Our target is a protein from Acetobacteraceae, annotated as containing a large polyvalent protein associated domain.

Here is its sequence, which may cover just one domain: MKTHYLSPAETAKLIRARLKKAFPRTKFSVRSDSYSGGGSVRIKWTDGPAETLVESIVESYAGGRFDGSIDMKISVRHWLLPDGTVRIASNPGTQGSMGYIPAEREWMPDPDCKLVSFGADFIFTNRIISPAFAEKLIARLSRKGLPADTLQIHDYGDNTASIVARQGVNFDDARYWERQANVECGRFMVAGA

The site combines a hydrophobic patch with a rim rich in arginine and lysine. Against it we start with a two-helix minibinder of 63 residues: QSEEEEIEELLEEALAILENLNVILDLYKEGKDSEKVQRLIEALIEEIEDFIEEVEEEIAEMQ

Folding the sequences together gives this model.
Amino acid sequence: MKTHYLSPAETAKLIRARLKKAFPRTKFSVRSDSYSGGGSVRIKWTDGPAETLVESIVESYAGGRFDGSIDMKISVRHWLLPDGTVRIASNPGTQGSMGYIPAEREWMPDPDCKLVSFGADFIFTNRIISPAFAEKLIARLSRKGLPADTLQIHDYGDNTASIVARQGVNFDDARYWERQANVECGRFMVAGA
Amino acid sequence: QSEEEEIEELLEEALAILENLNVILDLYKEGKDSEKVQRLIEALIEEIEDFIEEVEEEIAEMQ
């Protein structure tokens, strides 16, 4: 079975198409970068779907996986289906580790699929939040009984904001509540405009 | 902000929730890790609960 190599740019094109189908109401920036020994794809959007949800879709297009049992990144291959979705085809990591699929595994999920090697080893996601989205998040934290009054919005301009601790808040409290706000932001799935 | 604008905003939020649910369903059908799918469902349920509270507050403000 011949493995078809896909460049980081070709991988990004597949990711872009998949995200358009999954989230037609969200505009994604999908950029590839090629470098010696590998490549990456960077995905950015404002507000919209949660970062964890987007990650769950796009992680399947990464050409490498971390194998915790040997503490190393390994190369994996995938079946590329006609609809642009993917299934893992081989994971030559340590036998007995989670997700181990020996290199001799040959079954195909669809007769029209291709065995591929994605050139982008890493796929990075970054959801930007707007000031309006940040206001909703602070209100949500307040409804959950968290001390949102220790937080404020830092507006960078260009519809980009972050949630940070207010001045004068105890240092340990500030770091704790900023972390809690980041966790909740990662789960906050309501699309703004 | 007019009542019409508030209703339109609520509709946009509901449509976003539906979109996210359909994606989670796709992940389930693709055989994604069941624990990850469960965590995404739990997060979406919390989002829906927050949306319901937002709607209740809007209704209360109309009275």

Every structure and binding effect that follows is computed, not measured. Substitutions are always in the binder, and each variant is made from, and compared with, the best design so far, our baseline.

We begin in helix 1 with E19D, where the glutamate rests against target F23 and P24. Carrying E19D, the modelled complex appears as stable as the baseline, which stays. Aspartate loses F23, keeps P24 and forms a salt bridge with target R25, perhaps an even trade.

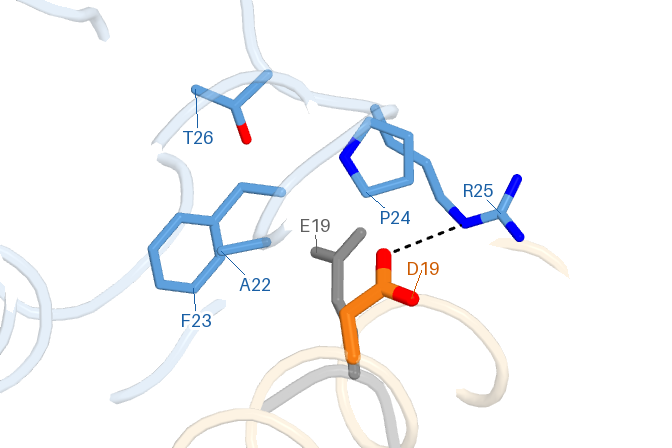
E19D, with the old side chain gray, the new one orange, and target residues including F23, P24 and R25 blue. Only one of the repeated predictions is pictured each time, with dashes for its possible hydrogen bonds; the discussion ignores those that don't recur across predictions.

Now take E19L with E30A, which replaces a glutamate paired with target R18. In predicted binding, these substitutions make the binder inferior to the baseline. Leucine touches only target P24, and alanine just grazes target V86 and R87. The lost salt bridge may matter, but the two effects are entangled.

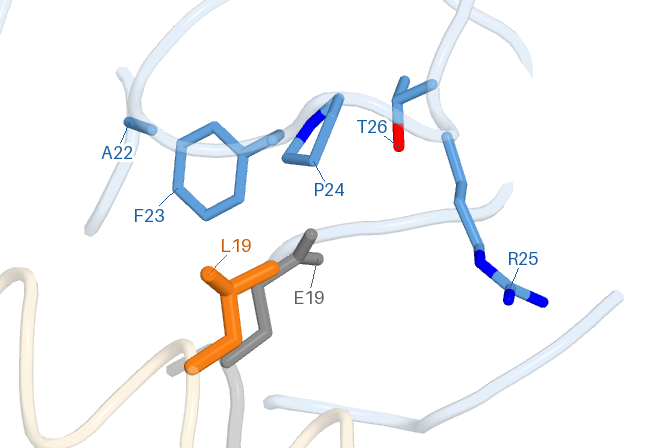
E19L beside target F23, P24 and R25.

Next come N20Q and E57A. Binder N20 contacts target L53 and M189, hydrogen bonding to the latter's backbone, while binder E57 brushes target R143. When both are introduced, the predicted complex is about as tight as before. Glutamine preserves the asparagine's contacts and adds target P49, while alanine gives up a probably marginal contact.

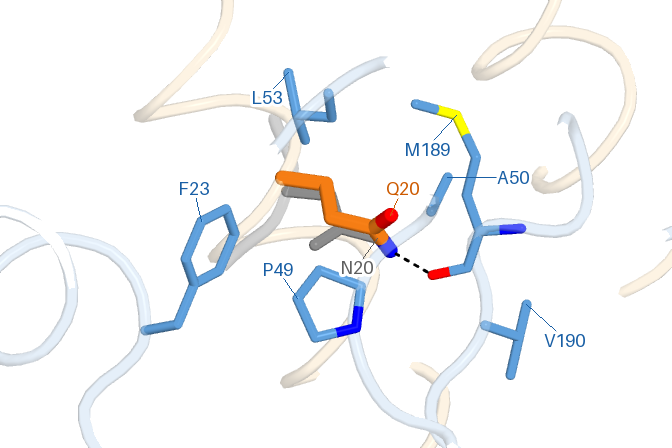
N20Q among target P49, L53 and M189.

E19R with E30Y revisits the glutamates facing target F23 and P24, and target R18, respectively. Predicted binding afterward: reduced, tentatively. Arginine keeps P24 but brings positive charge near target R25. Tyrosine trades the salt bridge for contact with target L81 and T85, and binder K32 loses its hydrogen bond to target S60. Either substitution could be responsible.

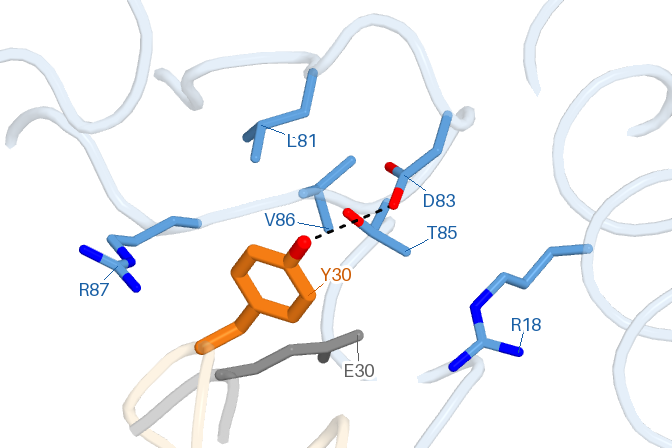
E30Y near target R18, L81 and T85.

E9D shortens a helix 1 residue with no lasting target contact. Here is the call: predicted binding is flat. Aspartate finds no partner either, which is presumably why.

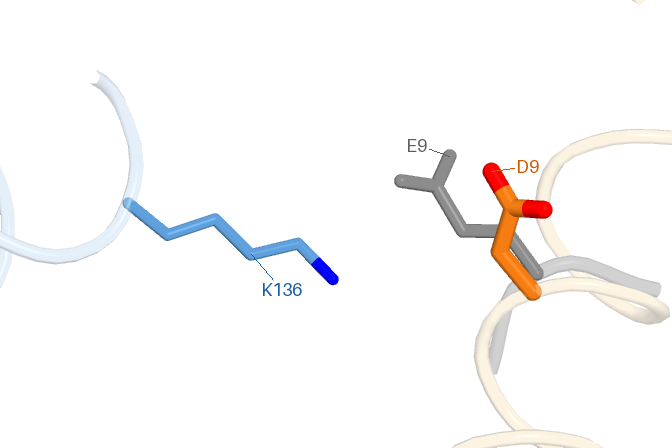
E9D shown with target K136.

In helix 2, E57L replaces the glutamate that skims target R143. This sequence is expected to bind with roughly unchanged tightness. Leucine makes no stable contact, so the position looks peripheral.

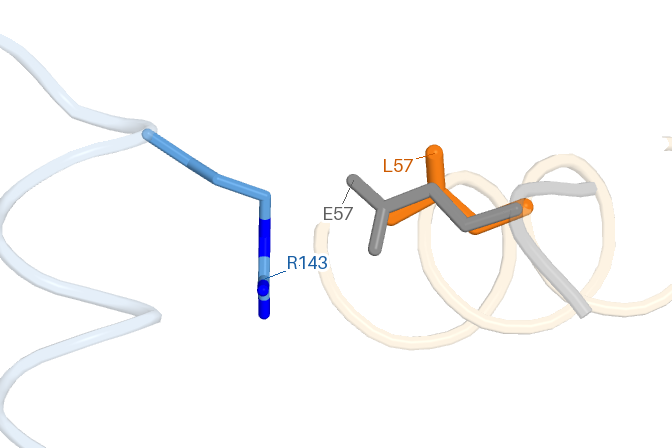
E57L shown with target R143.

Consider A43D with E47N, also in helix 2. The alanine scarcely reaches target R187 and M189. The glutamate pairs with target R140 and lies along target F188, M189 and V190, hydrogen bonding to the backbone of the latter two. Carrying both substitutions, the modelled complex appears more stable, and this becomes our baseline. Aspartate forms a salt bridge with R187, while asparagine hydrogen bonds to R140 and the backbone of R187 and M189. The new charge pair, the amide's fit to exposed backbone, or both could explain the gain.

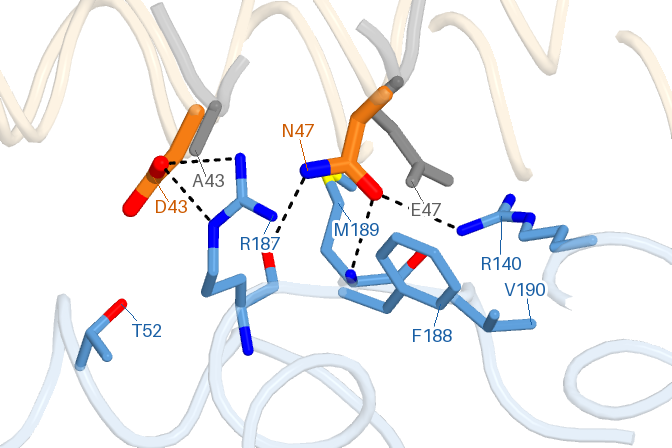
A43D and E47N with target R140, R187, F188 and M189.

E46N removes an acid that bridges to target K144 and R187 but sits near the negative target E184. In predicted binding, the variant is on par with the baseline. Asparagine only brushes target R140 and K144, so lost attraction and relieved repulsion may cancel.

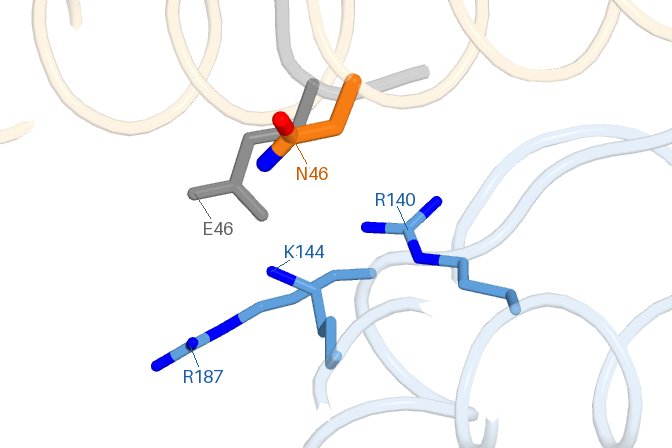
E46N near target R140, K144 and R187.

Now N20A with N47D. In this baseline, binder N20 leans on target L53, and binder N47 makes the hydrogen bonds just described. When the pair is introduced, computed binding is essentially no different. Alanine contacts target M189, as does binder L44. Aspartate gains a salt bridge with target R140 but loses the backbone bond to target R187, plausibly a balanced exchange.

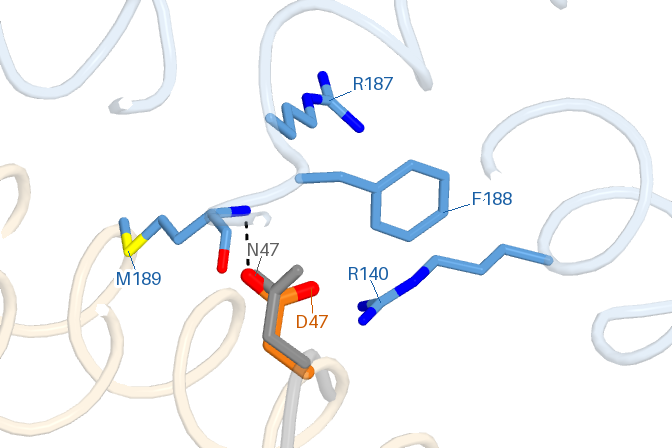
N47D with target R140, R187 and M189.

E53I replaces a helix 2 glutamate that lies against target R143 and pairs with its charge. Predicted binding after E53I: improved, tentatively, so we carry it forward. Isoleucine keeps the contact without the salt bridge, perhaps because it suits the arginine's hydrocarbon stem. Farther away, binder L15 gains contact with target R25, and binder E19 with target P24 and R25, which may also contribute.

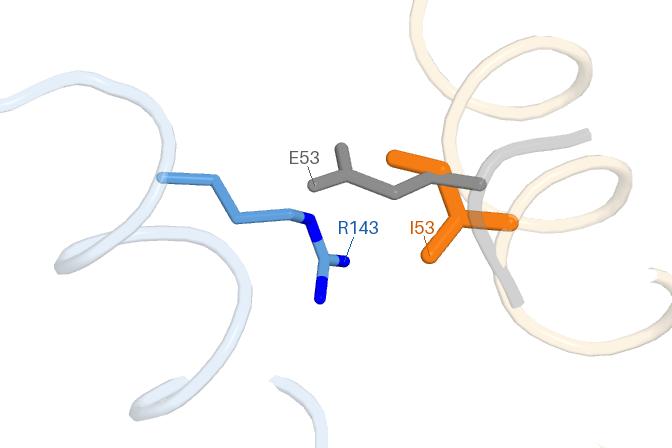
E53I beside target R143.

L15I with E19F alters those very residues: the leucine against target R25, and the glutamate against target F23, P24 and R25. The call here is that predicted binding is down. Isoleucine still meets R25, while phenylalanine retains only P24. That casts suspicion on E19F without isolating it.

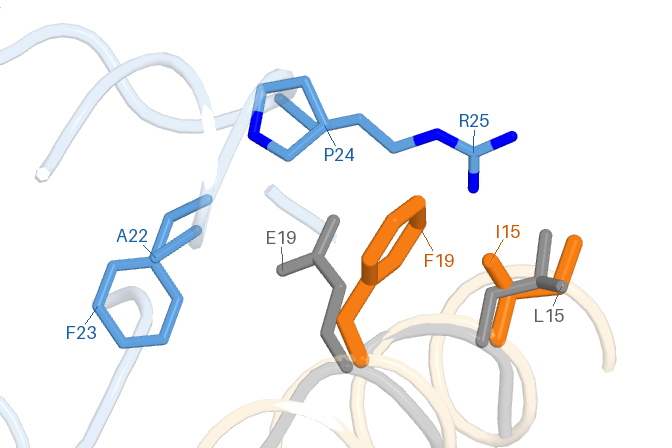
L15I and E19F beside target F23, P24 and R25.

Next, L27R with K36R. The leucine sits against target S56 and I57, and the lysine touches S56 and pairs with target E59. This sequence is expected to bind more loosely. Binder R36 keeps the lysine's contacts. Binder R27 touches I57 and bonds to the S56 backbone, but approaches the positive target R18. Binder E30 and K32 also lose contacts, so repulsion and local disruption are plausible causes.

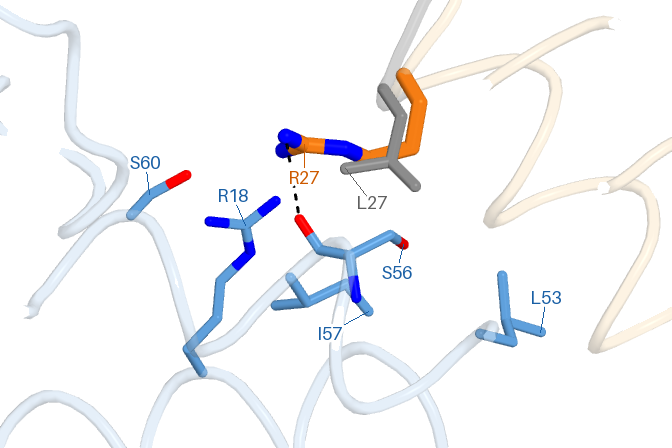
L27R near target R18, S56 and I57.

E13I replaces a helix 1 glutamate paired with target K136. With it, the modelled complex appears as stable as the baseline. Isoleucine just grazes target A191, suggesting that the salt bridge contributes little.

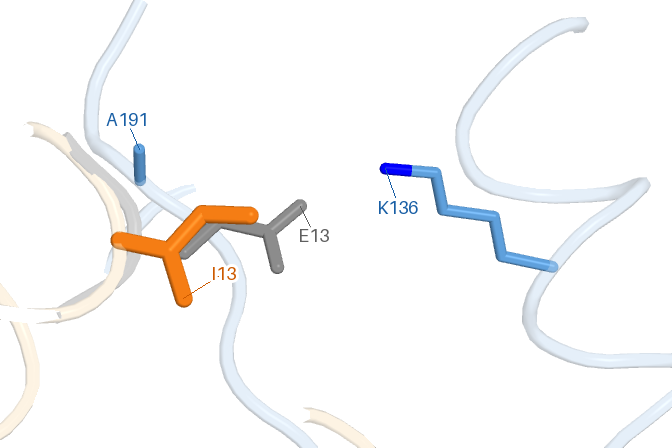
E13I with target K136 and A191.

Now V23I with L40M. The valine nestles among target A22, F23, L53 and I57, and the leucine meets target T52 and L53. In predicted binding, this variant is far inferior to the baseline. Isoleucine keeps the same neighbours, but methionine only skims target L53 and S56. Binder E12 and E19 lose hold of target R25, and binder R39 comes near the like-charged target R187. Extra bulk or altered shape may shift the helices, though we cannot single out either substitution.

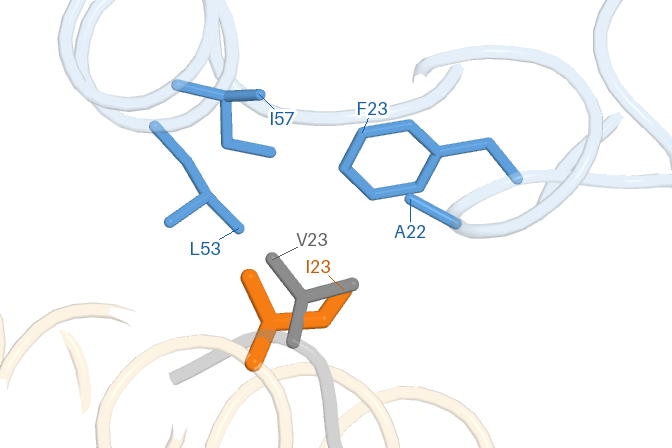
V23I among target A22, F23, L53 and I57.

What about L15I alone, at the leucine touching target R25? When it is introduced, the predicted complex is about as tight. Isoleucine scarcely reaches R25, and binder E19 loses its contact there. This tolerance points to E19F as the likelier cause of the earlier decline.

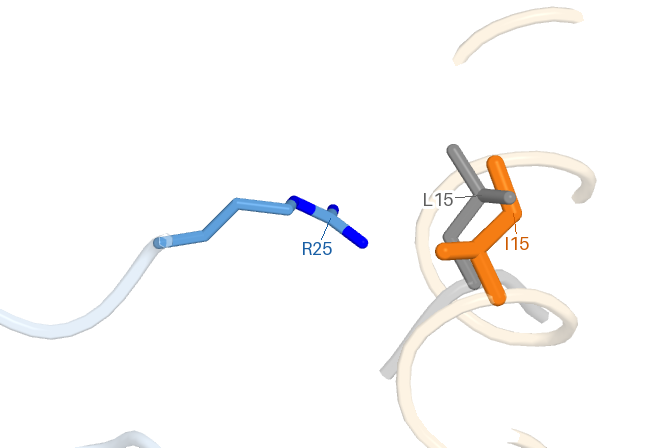
L15I beside target R25.

L27G removes the side chain lying against target S56 and I57. Predicted binding after this substitution: sharply reduced. Glycine holds no lasting contact, so it probably leaves hydrophobic surface uncovered, and its flexibility may also loosen the helix.

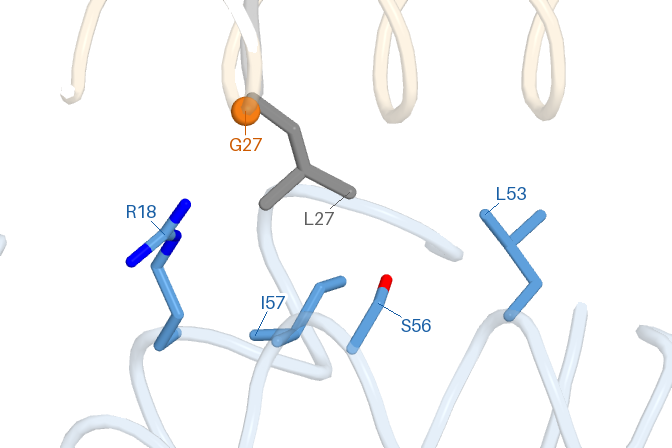
L27G near target L53, S56 and I57.

E46D with D50E swaps the lengths of two acids. Binder E46 now pairs with target R140, K144 and R187, and binder D50 with target R140 and R143. Here the computed call is flat. The shortened residue keeps only R187, while the lengthened one keeps both partners, suggesting that this flexible, basic surface tolerates varied geometry.

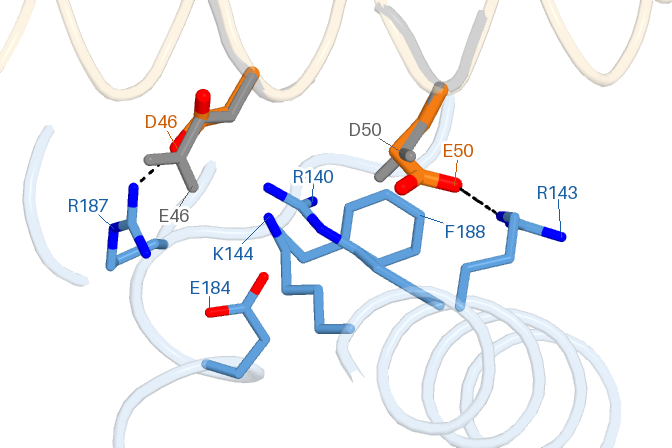
E46D and D50E with target R140, R143, K144 and R187.

E30Y alone replaces the glutamate that pairs with target R18, touches target T85 and R87, and makes a backbone hydrogen bond with R87. This sequence is expected to bind more loosely. Tyrosine retains only the backbone bond. Every variant lacking this glutamate fares worse, which suggests that its salt bridge matters.

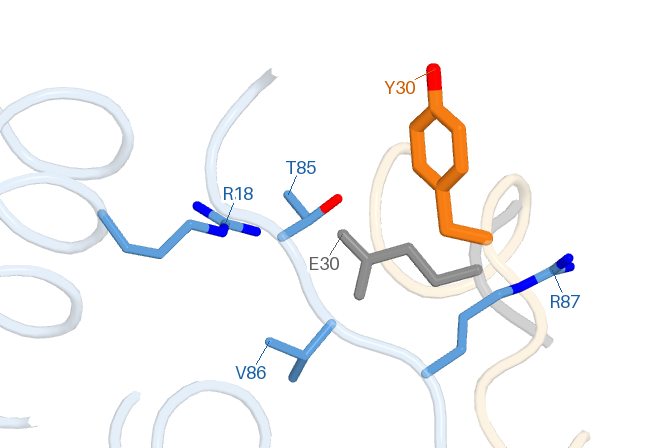
E30Y near target R18, T85 and R87.

The best design overall carries A43D, E47N and E53I, and is predicted to bind better than the start, with a confidently modelled interface: QSEEEEIEELLEEALAILENLNVILDLYKEGKDSEKVQRLIEDLIENIEDFIIEVEEEIAEMQ

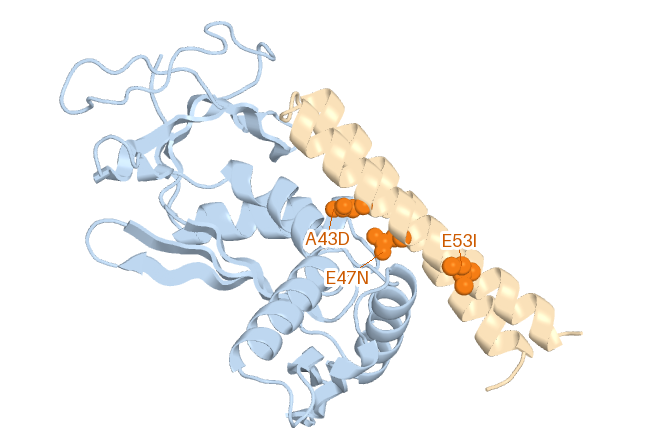
The final complex, with the target pale blue, the binder pale orange, and the side chains changed by A43D, E47N and E53I as orange spheres.

So what does this target want? At its hydrophobic patch, the predictions favor closely fitting aliphatic side chains: binder V23, L27 and L40. Beside that patch, they favor glutamate at binder position 30, facing target R18, and an acid at position 19, near target R25. Along helix 2, they favor binder D43 and N47 together, engaging target R187, R140 and the backbone around M189, with binder I53 against target R143. Binder positions 9, 13, 15, 20, 46, 50 and 57 appear more forgiving.

The predictions argue against glycine at binder position 27, against combining V23I with L40M, and against giving up the acids at 19 and 30. More tentatively, they disfavor placing arginine near target R18 or R25.